Antibody variants against the FKBP-type domain of trigger factor

Target, the FKBP-type PPIase domain of Beutenbergia cavernae trigger factor: GDYVVIDMTATIDGEEVDTVSGVSYEIGSGNMLDGLDEALVGLAADETATFSAPLAGGDRAGEAADVSVTVTAVKVQELP

Starting antibody Fv: VH: EVQLVESGGGLVQPGRSLRLSCTASGFTFSDYWMDWVRQAPGKGLEWVAEIFSEASGYHTEYAESVKGRFTISRDDSKSIVYLQMNSLRTEDTALYYCTRAQSSNSDGFLGSRMDVWGKGTTVTVSS VL: DIQMTQSPSSVSASVGDRVTITCRASQSIVNYLNWYQQKPGKAPKLLIYKADELESGVPSRFSGSGSGTDFTLTISSLQPEDFASYFCQQGLMGPYTFGGGTKVEME

Structure prediction before any mutation:
Amino acid sequence: GDYVVIDMTATIDGEEVDTVSGVSYEIGSGNMLDGLDEALVGLAADETATFSAPLAGGDRAGEAADVSVTVTAVKVQELP
Amino acid sequence: EVQLVESGGGLVQPGRSLRLSCTASGFTFSDYWMDWVRQAPGKGLEWVAEIFSEASGYHTEYAESVKGRFTISRDDSKSIVYLQMNSLRTEDTALYYCTRAQSSNSDGFLGSRMDVWGKGTTVTVSS
Amino acid sequence: DIQMTQSPSSVSASVGDRVTITCRASQSIVNYLNWYQQKPGKAPKLLIYKADELESGVPSRFSGSGSGTDFTLTISSLQPEDFASYFCQQGLMGPYTFGGGTKVEME
């Protein structure tokens, strides 16, 4: 249920193939990549985790990329 | 030529079921995400469901309005994506488009864009 | 779900006019915003992805801009074939919701 703001970068052999920054994401939602929710468990602001995800589409479909995810902010959901 | 051809639409009574099919050709089907988007008569576009490629583990997502009633699936050996529609309601009446989707960067994994659309198949739910 | 609010719902314009359509997301979608064109009786066609990237074959009079929550589609000089409906869509995460559409019609 907690929301975080994250940056992600995917690389293959040191080459960046995808990147995004400033994404507001609910941990546990499953609305993005497999492996992301697991990687975010226990991360605090300014901490980084790495996980592996396969590329989709294109001539590199199925190749595993190293995804680096950094939590840039933690947003605590206030209950009424 | 890249083509998507939908079939299986028709007139059905509320509470009944239909299965839509979309046959793909002209591209490596297993590399792409597939979606269904519907458009009620005279209305805008409503995203319905997506099934990811094999590389992305065939993950599925659904619009809240259809969760628990619709199931998207695919058969990569036949290059077909399906939409099983159960417990149909009158508000499900629409032209249903099959779409091909991929990541926003061609060799990436983030984002989604629907770059190929079929002509659609009409589903009418009425008494 | 990320809500997409598109405005105006319709615009009356003449050939040669500059037309601007806006789209607002309920939370940041970074630049993962797609624009589609739908002519009467036809399937939608992708025009722009990642907010400002033109799909192959799309005329240069179409342009997109914006990031975060506010996005704009501009047609710099409207042509007869541009009378159509236009839809934005966020593509960042599921559910991949559409805006309500803008109908561009002849004045």

Binder residues are marked HC (heavy chain) or LC (light chain) and numbered sequentially along each chain; unmarked residues belong to the target. Structures and outcomes alike were computed by a model, not measured in the laboratory.

The site combined strands around Asp18 and Val20 with loops around Asn31 and Ala56. In CDR-H3, HC Phe109 and HC Leu110 lay against a largely hydrophobic patch, and both hydrogen-bonded to Asp18 through their backbones. The light chain met Val20, Val23, Ser24, Asn31 and Met32, while CDR-H1 rested on Ala56 and Ala61.

1. HC Phe52→Lys, in CDR-H2, improved predicted binding, and this candidate became the incumbent, the design on which further substitutions were made. Neither residue held a steady target contact, so the benefit may have been indirect. Elsewhere, HC Tyr32 gained packing against Gly57, HC Ser103 a backbone hydrogen bond with Ala56, and LC Lys50 a salt bridge with Asp18.

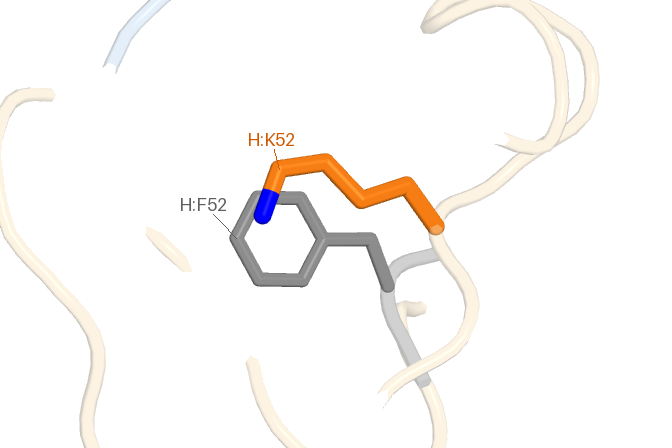
HC Phe52→Lys, with the old side chain gray and the new one orange; target residues, blue in the close-ups, are too distant to appear here. These views use one predicted model apiece and draw its polar contacts as dashes; the description keeps to bonds found in a majority of the models.

2. HC Gly108→Ser, in CDR-H3, was predicted to be deleterious and was dropped. Both residues only grazed Val17 and Asp18, but the salt bridge from LC Lys50 to Asp18 disappeared. Glycine may have permitted a loop shape that a side chain disfavored.

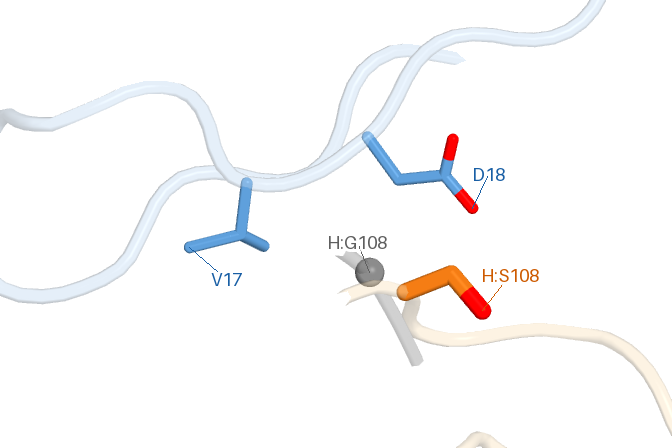
HC Gly108→Ser beside Val17 and Asp18.

3. HC Ser56→Gly with LC Tyr32→Asp greatly reduced predicted binding, and the incumbent stayed. In CDR-L1, the tyrosine had hydrogen-bonded to Asp18 and covered Val20. Aspartate did neither, and its charge may have been repelled by Asp18. The CDR-H2 serine had merely brushed Asp34 and Pro54, making the light-chain change the likelier cause, although it was not tested alone.

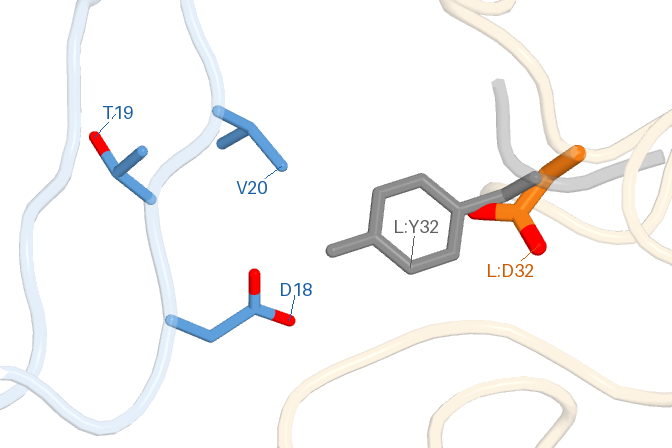
LC Tyr32→Asp with Asp18, Thr19 and Val20.

4. HC Phe109→Thr left predicted binding essentially unchanged and was not kept. The ring had touched Ala10, Val17, Asp18, Leu33, Leu55 and Ala65, whereas threonine retained only Leu55 and lost the backbone bond to Asp18. The contacts did not explain this tolerance: a well-packed residue proved replaceable in the model.

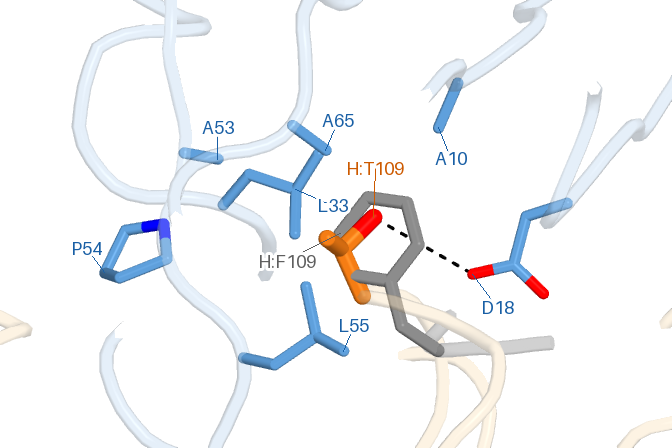
HC Phe109→Thr among Ala10, Asp18, Leu33, Leu55 and Ala65.

5. With HC Leu110→Phe and LC Gly94→Thr, the candidate was more likely to bind, by the model, and became the incumbent. Phenylalanine kept leucine's contacts with Asp18, Val20 and Leu33 and extended to Met8, Thr9, Ala10, Thr19 and Val67, apparently filling the hydrophobic patch better. In CDR-L3, threonine preserved the backbone bonds to Asn31 and added one from its hydroxyl. HC Lys52 also gained a salt bridge with Asp34 and a hydrogen bond to the Met32 backbone. Either substitution, or both, could have supplied the benefit.

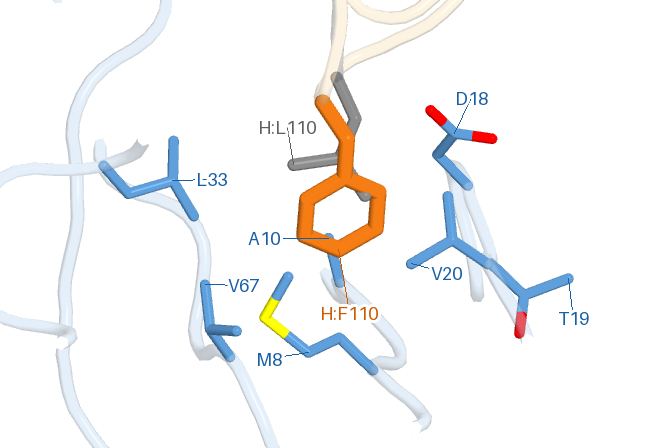
HC Leu110→Phe among Met8, Ala10, Asp18, Val20, Leu33 and Val67.

6. HC Asp107→Ile with LC Met93→Tyr was predicted to be strongly deleterious, and neither was retained. The antibody adopted a different pose. Where the CDR-H3 aspartate had made no lasting contact, isoleucine met Met8, Ala10 and Leu33, the patch that HC Phe110 had occupied. In CDR-L3, packing against Asn31 and Met32 gave way to contacts with Val23 and Ser24. An extra hydrophobic residue may have competed for the patch, though the tyrosine could also have driven the move.

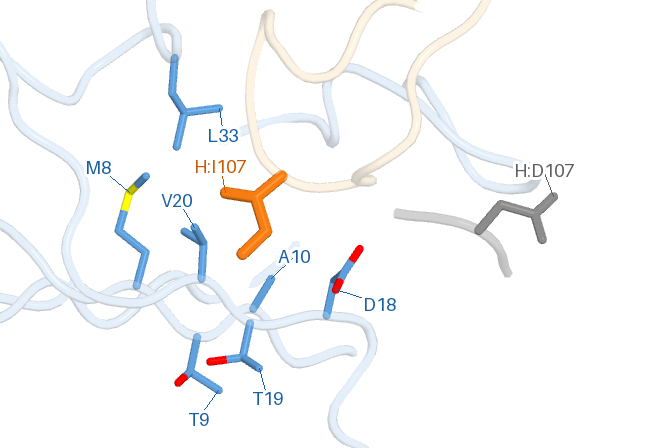
HC Asp107→Ile near Met8, Ala10, Asp18 and Leu33, with the old binder laid onto the new pose.

7. Predicted binding was reduced by HC Phe109→Ile with LC Leu92→Trp, so the incumbent stood. Isoleucine kept Ala10, Leu55 and Ala65 but no longer packed against Asp18, Leu33, Ala53 or Val67. The CDR-L3 tryptophan added Val20 to leucine's Val23 and Met32, while HC Phe110 lost Thr9 and Ala10. Since threonine had been tolerated at HC position 109, crowding by tryptophan was a plausible but unproven cause.

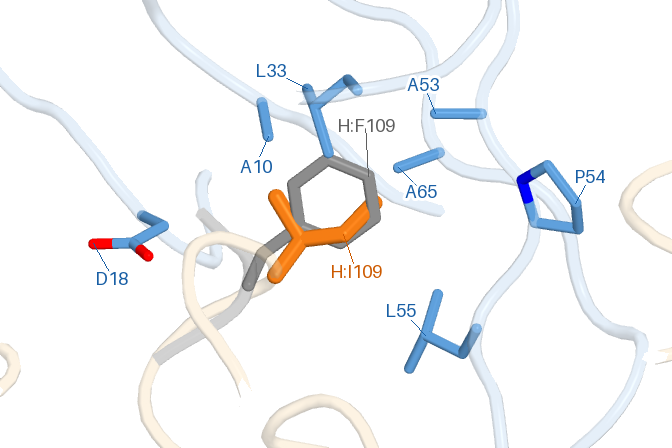
HC Phe109→Ile among Ala10, Asp18, Leu33, Leu55 and Ala65.

8. HC Tyr32→Phe with HC Ser103→Thr was predicted to be neutral and was not carried forward. The CDR-H1 ring still lay against Gly57, and the CDR-H3 threonine reproduced serine's hydrogen bonds to the Ala56 backbone. These conservative substitutions apparently preserved the groups that the interface used.

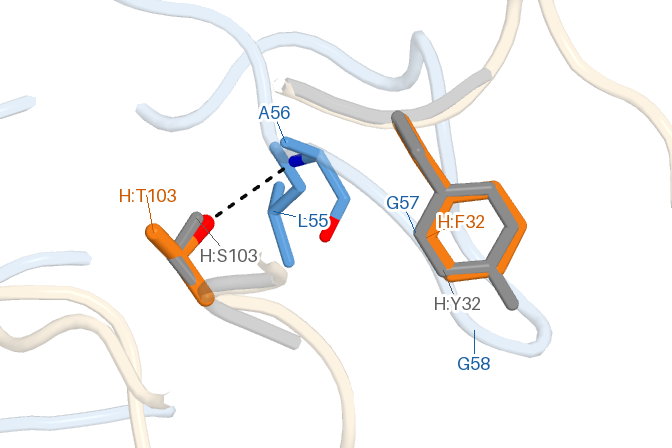
HC Ser103→Thr and HC Tyr32→Phe along Leu55, Ala56, Gly57 and Gly58.

9. HC Trp33→Val with HC Phe110→Met made the candidate much less likely to bind, by the model, and it was discarded. Valine still touched Ala56, although its CDR-H1 neighbors slipped from Gly57 to Gly58. Methionine held Met8, Asp18 and Val20 but lost the rest of the ring's packing, including Ala10, Leu33 and Val67. A flexible chain probably covered the patch less well, but removing tryptophan may also have mattered.

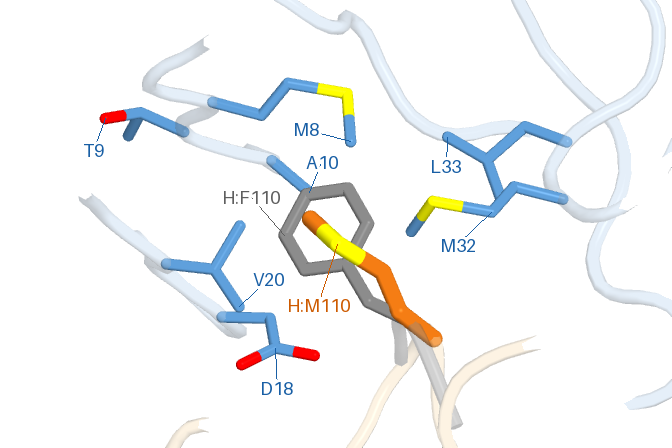
HC Phe110→Met with Met8, Ala10, Asp18, Val20 and Leu33.

10. The CDR-H2 pair HC Ala55→Trp and HC Ser56→Met reduced predicted binding and was set aside. Tryptophan kept alanine's contact with Pro54, reached Ala61 and Gly62, and hydrogen-bonded to the Leu55 backbone; methionine settled against Ala56. CDR-H3 gained hydrogen bonds too, but CDR-H1 lost contacts with Gly57 and Ala61. The added bulk may have displaced interactions worth more than those it created.

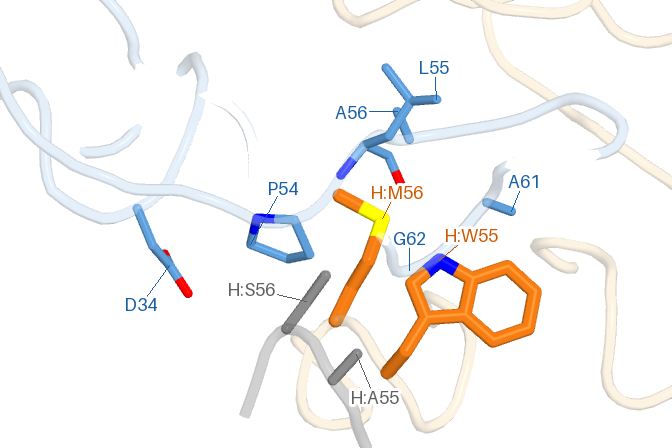
HC Ala55→Trp and HC Ser56→Met near Pro54, Leu55, Ala56, Ala61 and Gly62.

11. HC Asn105→Gln with HC Phe110→Arg sharply reduced predicted binding, leaving the incumbent in place. In CDR-H3, asparagine had packed against Val17, Leu55 and Arg60, whereas glutamine only skimmed Val17 and Arg60. Arginine abandoned the hydrophobic patch and the bond to Asp18 for the backbones of Asn31 and Met32. The cost of burying a charge probably contributed, though the pairing prevented a firm assignment.

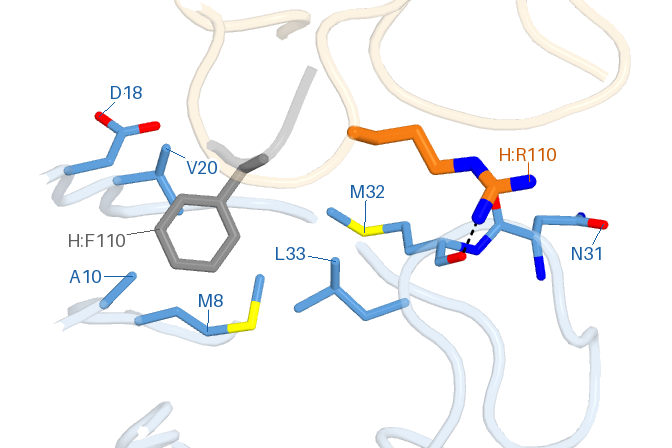
HC Phe110→Arg with Met8, Asp18, Val20, Asn31, Met32 and Leu33.

12. With HC Ser103→Trp and LC Tyr32→His, predicted binding was about unchanged, and the incumbent remained. Tryptophan exchanged serine's hydrogen bonds to Ala56 for packing against Leu33. Histidine scarcely reached Asp18 and Val20, which tyrosine had engaged. Either both positions were tolerant or a gain offset a loss.

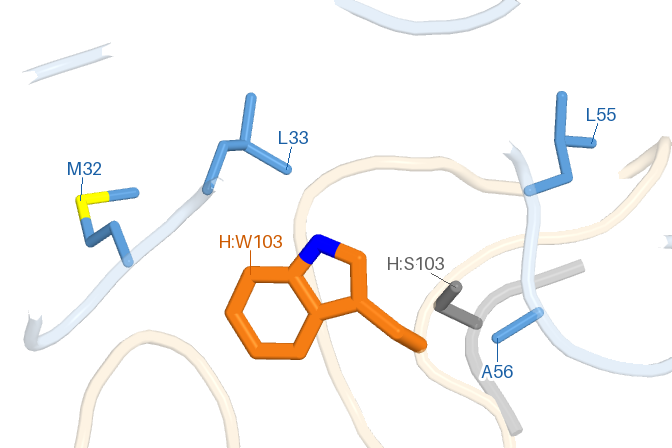
HC Ser103→Trp with Met32, Leu33, Leu55 and Ala56.

13. HC Asn105→Arg with HC Phe109→Ile was predicted to be beneficial, and both entered the incumbent. Arginine traded asparagine's packing for a salt bridge with Asp18. Isoleucine covered less surface than phenylalanine, touching Asp18 and Ala53, but kept the backbone bond to Asp18. HC Asp107 now hydrogen-bonded to the backbones of Asp59 and Arg60, despite the like charge of Asp59, while HC Lys52 lost its links to Met32 and Asp34. The new salt bridge was a plausible source of the gain, but arginine was never tested alone.

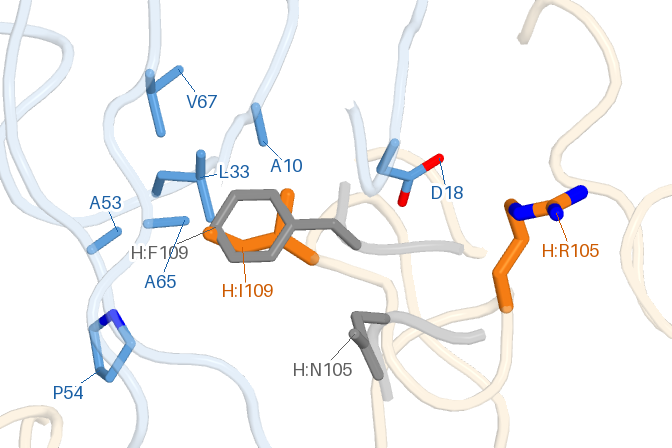
HC Phe109→Ile and HC Asn105→Arg with Ala10, Asp18, Leu33 and Ala53.

14. HC Gly108→Glu gave a candidate less likely to bind, by the model, and was rejected. Like glycine, glutamate made only glancing contact with Val17 and Asp18. HC Asp107 lost its bonds to Asp59 and Arg60, suggesting that the loop had been disturbed.

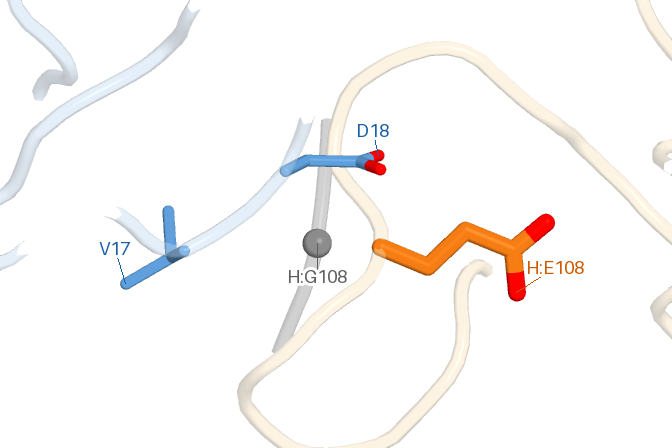
HC Gly108→Glu beside Val17 and Asp18.

15. HC Gly108→Met reduced predicted binding and was not adopted. Methionine hardly touched Asp18, HC Asp107 lost its bond to Asp59, and HC Ala55 left Pro54. Small polar, acidic and hydrophobic replacements had all fared worse here, which pointed to a preference for glycine's backbone freedom more than to any effect of charge.

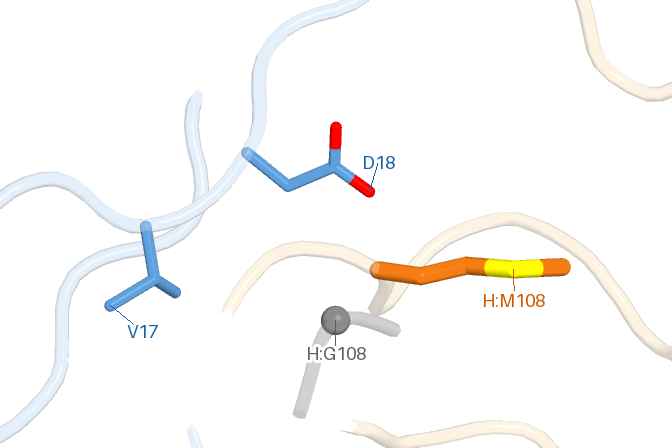
HC Gly108→Met beside Val17 and Asp18.

16. HC Phe110→Arg with LC Tyr32→His was predicted to be strongly deleterious and was not kept. The pose shifted, and arginine again left the hydrophobic patch for Met32. Histidine hydrogen-bonded to Asp18 but lost tyrosine's packing against Val20. Because histidine had appeared in neutral candidate 12 and arginine in the much poorer candidate 11, arginine was the likelier cause.

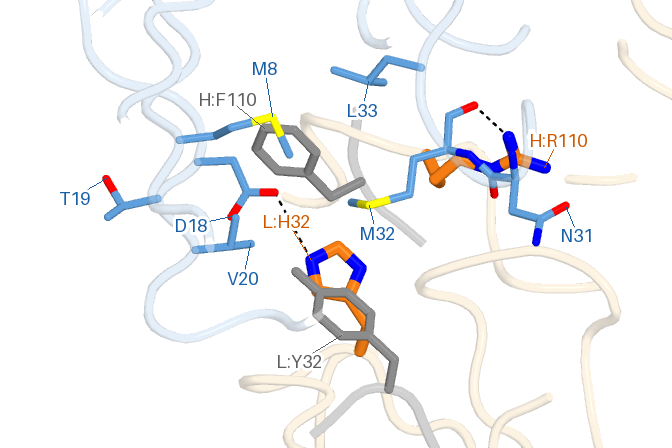
HC Phe110→Arg and LC Tyr32→His with Met8, Asp18, Val20, Met32 and Leu33.

The best design overall was candidate 13: VH: EVQLVESGGGLVQPGRSLRLSCTASGFTFSDYWMDWVRQAPGKGLEWVAEIKSEASGYHTEYAESVKGRFTISRDDSKSIVYLQMNSLRTEDTALYYCTRAQSSRSDGIFGSRMDVWGKGTTVTVSS VL: DIQMTQSPSSVSASVGDRVTITCRASQSIVNYLNWYQQKPGKAPKLLIYKADELESGVPSRFSGSGSGTDFTLTISSLQPEDFASYFCQQGLMTPYTFGGGTKVEME

It carried HC Phe52→Lys, HC Asn105→Arg, HC Phe109→Ile, HC Leu110→Phe and LC Gly94→Thr. Its predicted binding was greatly improved over the start, and its interface was modelled with confidence.

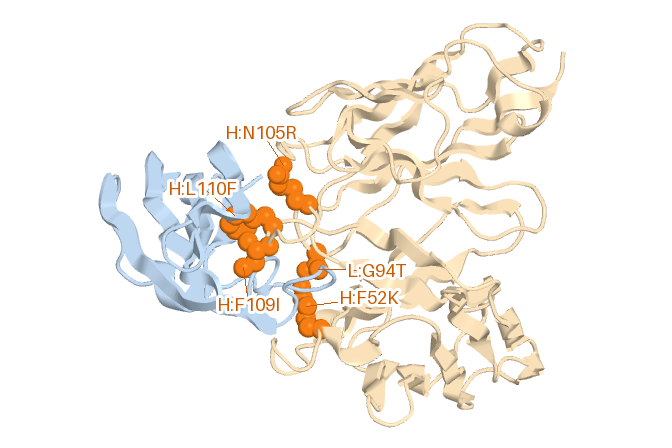
The final complex, with the target pale blue, the binder pale orange and side chains that differ from the start as orange spheres.

The predictions favored an aromatic ring at HC position 110, spanning Met8, Ala10, Val20, Leu33 and Val67. Beside it, they favored holding Asp18 with backbone hydrogen bonds from HC positions 109 and 110 and a salt bridge from HC Arg105, with glycine retained at HC position 108. Around this core, the preferred design placed LC Tyr32 on Val20, LC Leu92 on Val23, LC Met93 and the hydroxyl of LC Thr94 at Asn31, and CDR-H1 against Ala56 and Gly57. Lysine was preferred to phenylalanine at HC position 52, and HC position 109 did not need a ring.

The predictions disfavored every tested replacement of HC Gly108. On the less certain evidence of paired substitutions, they also argued against arginine or methionine at HC position 110, an acid at LC position 32, a hydrophobic residue at HC position 107, and extra bulk at HC positions 55 and 56 or LC positions 92 and 93.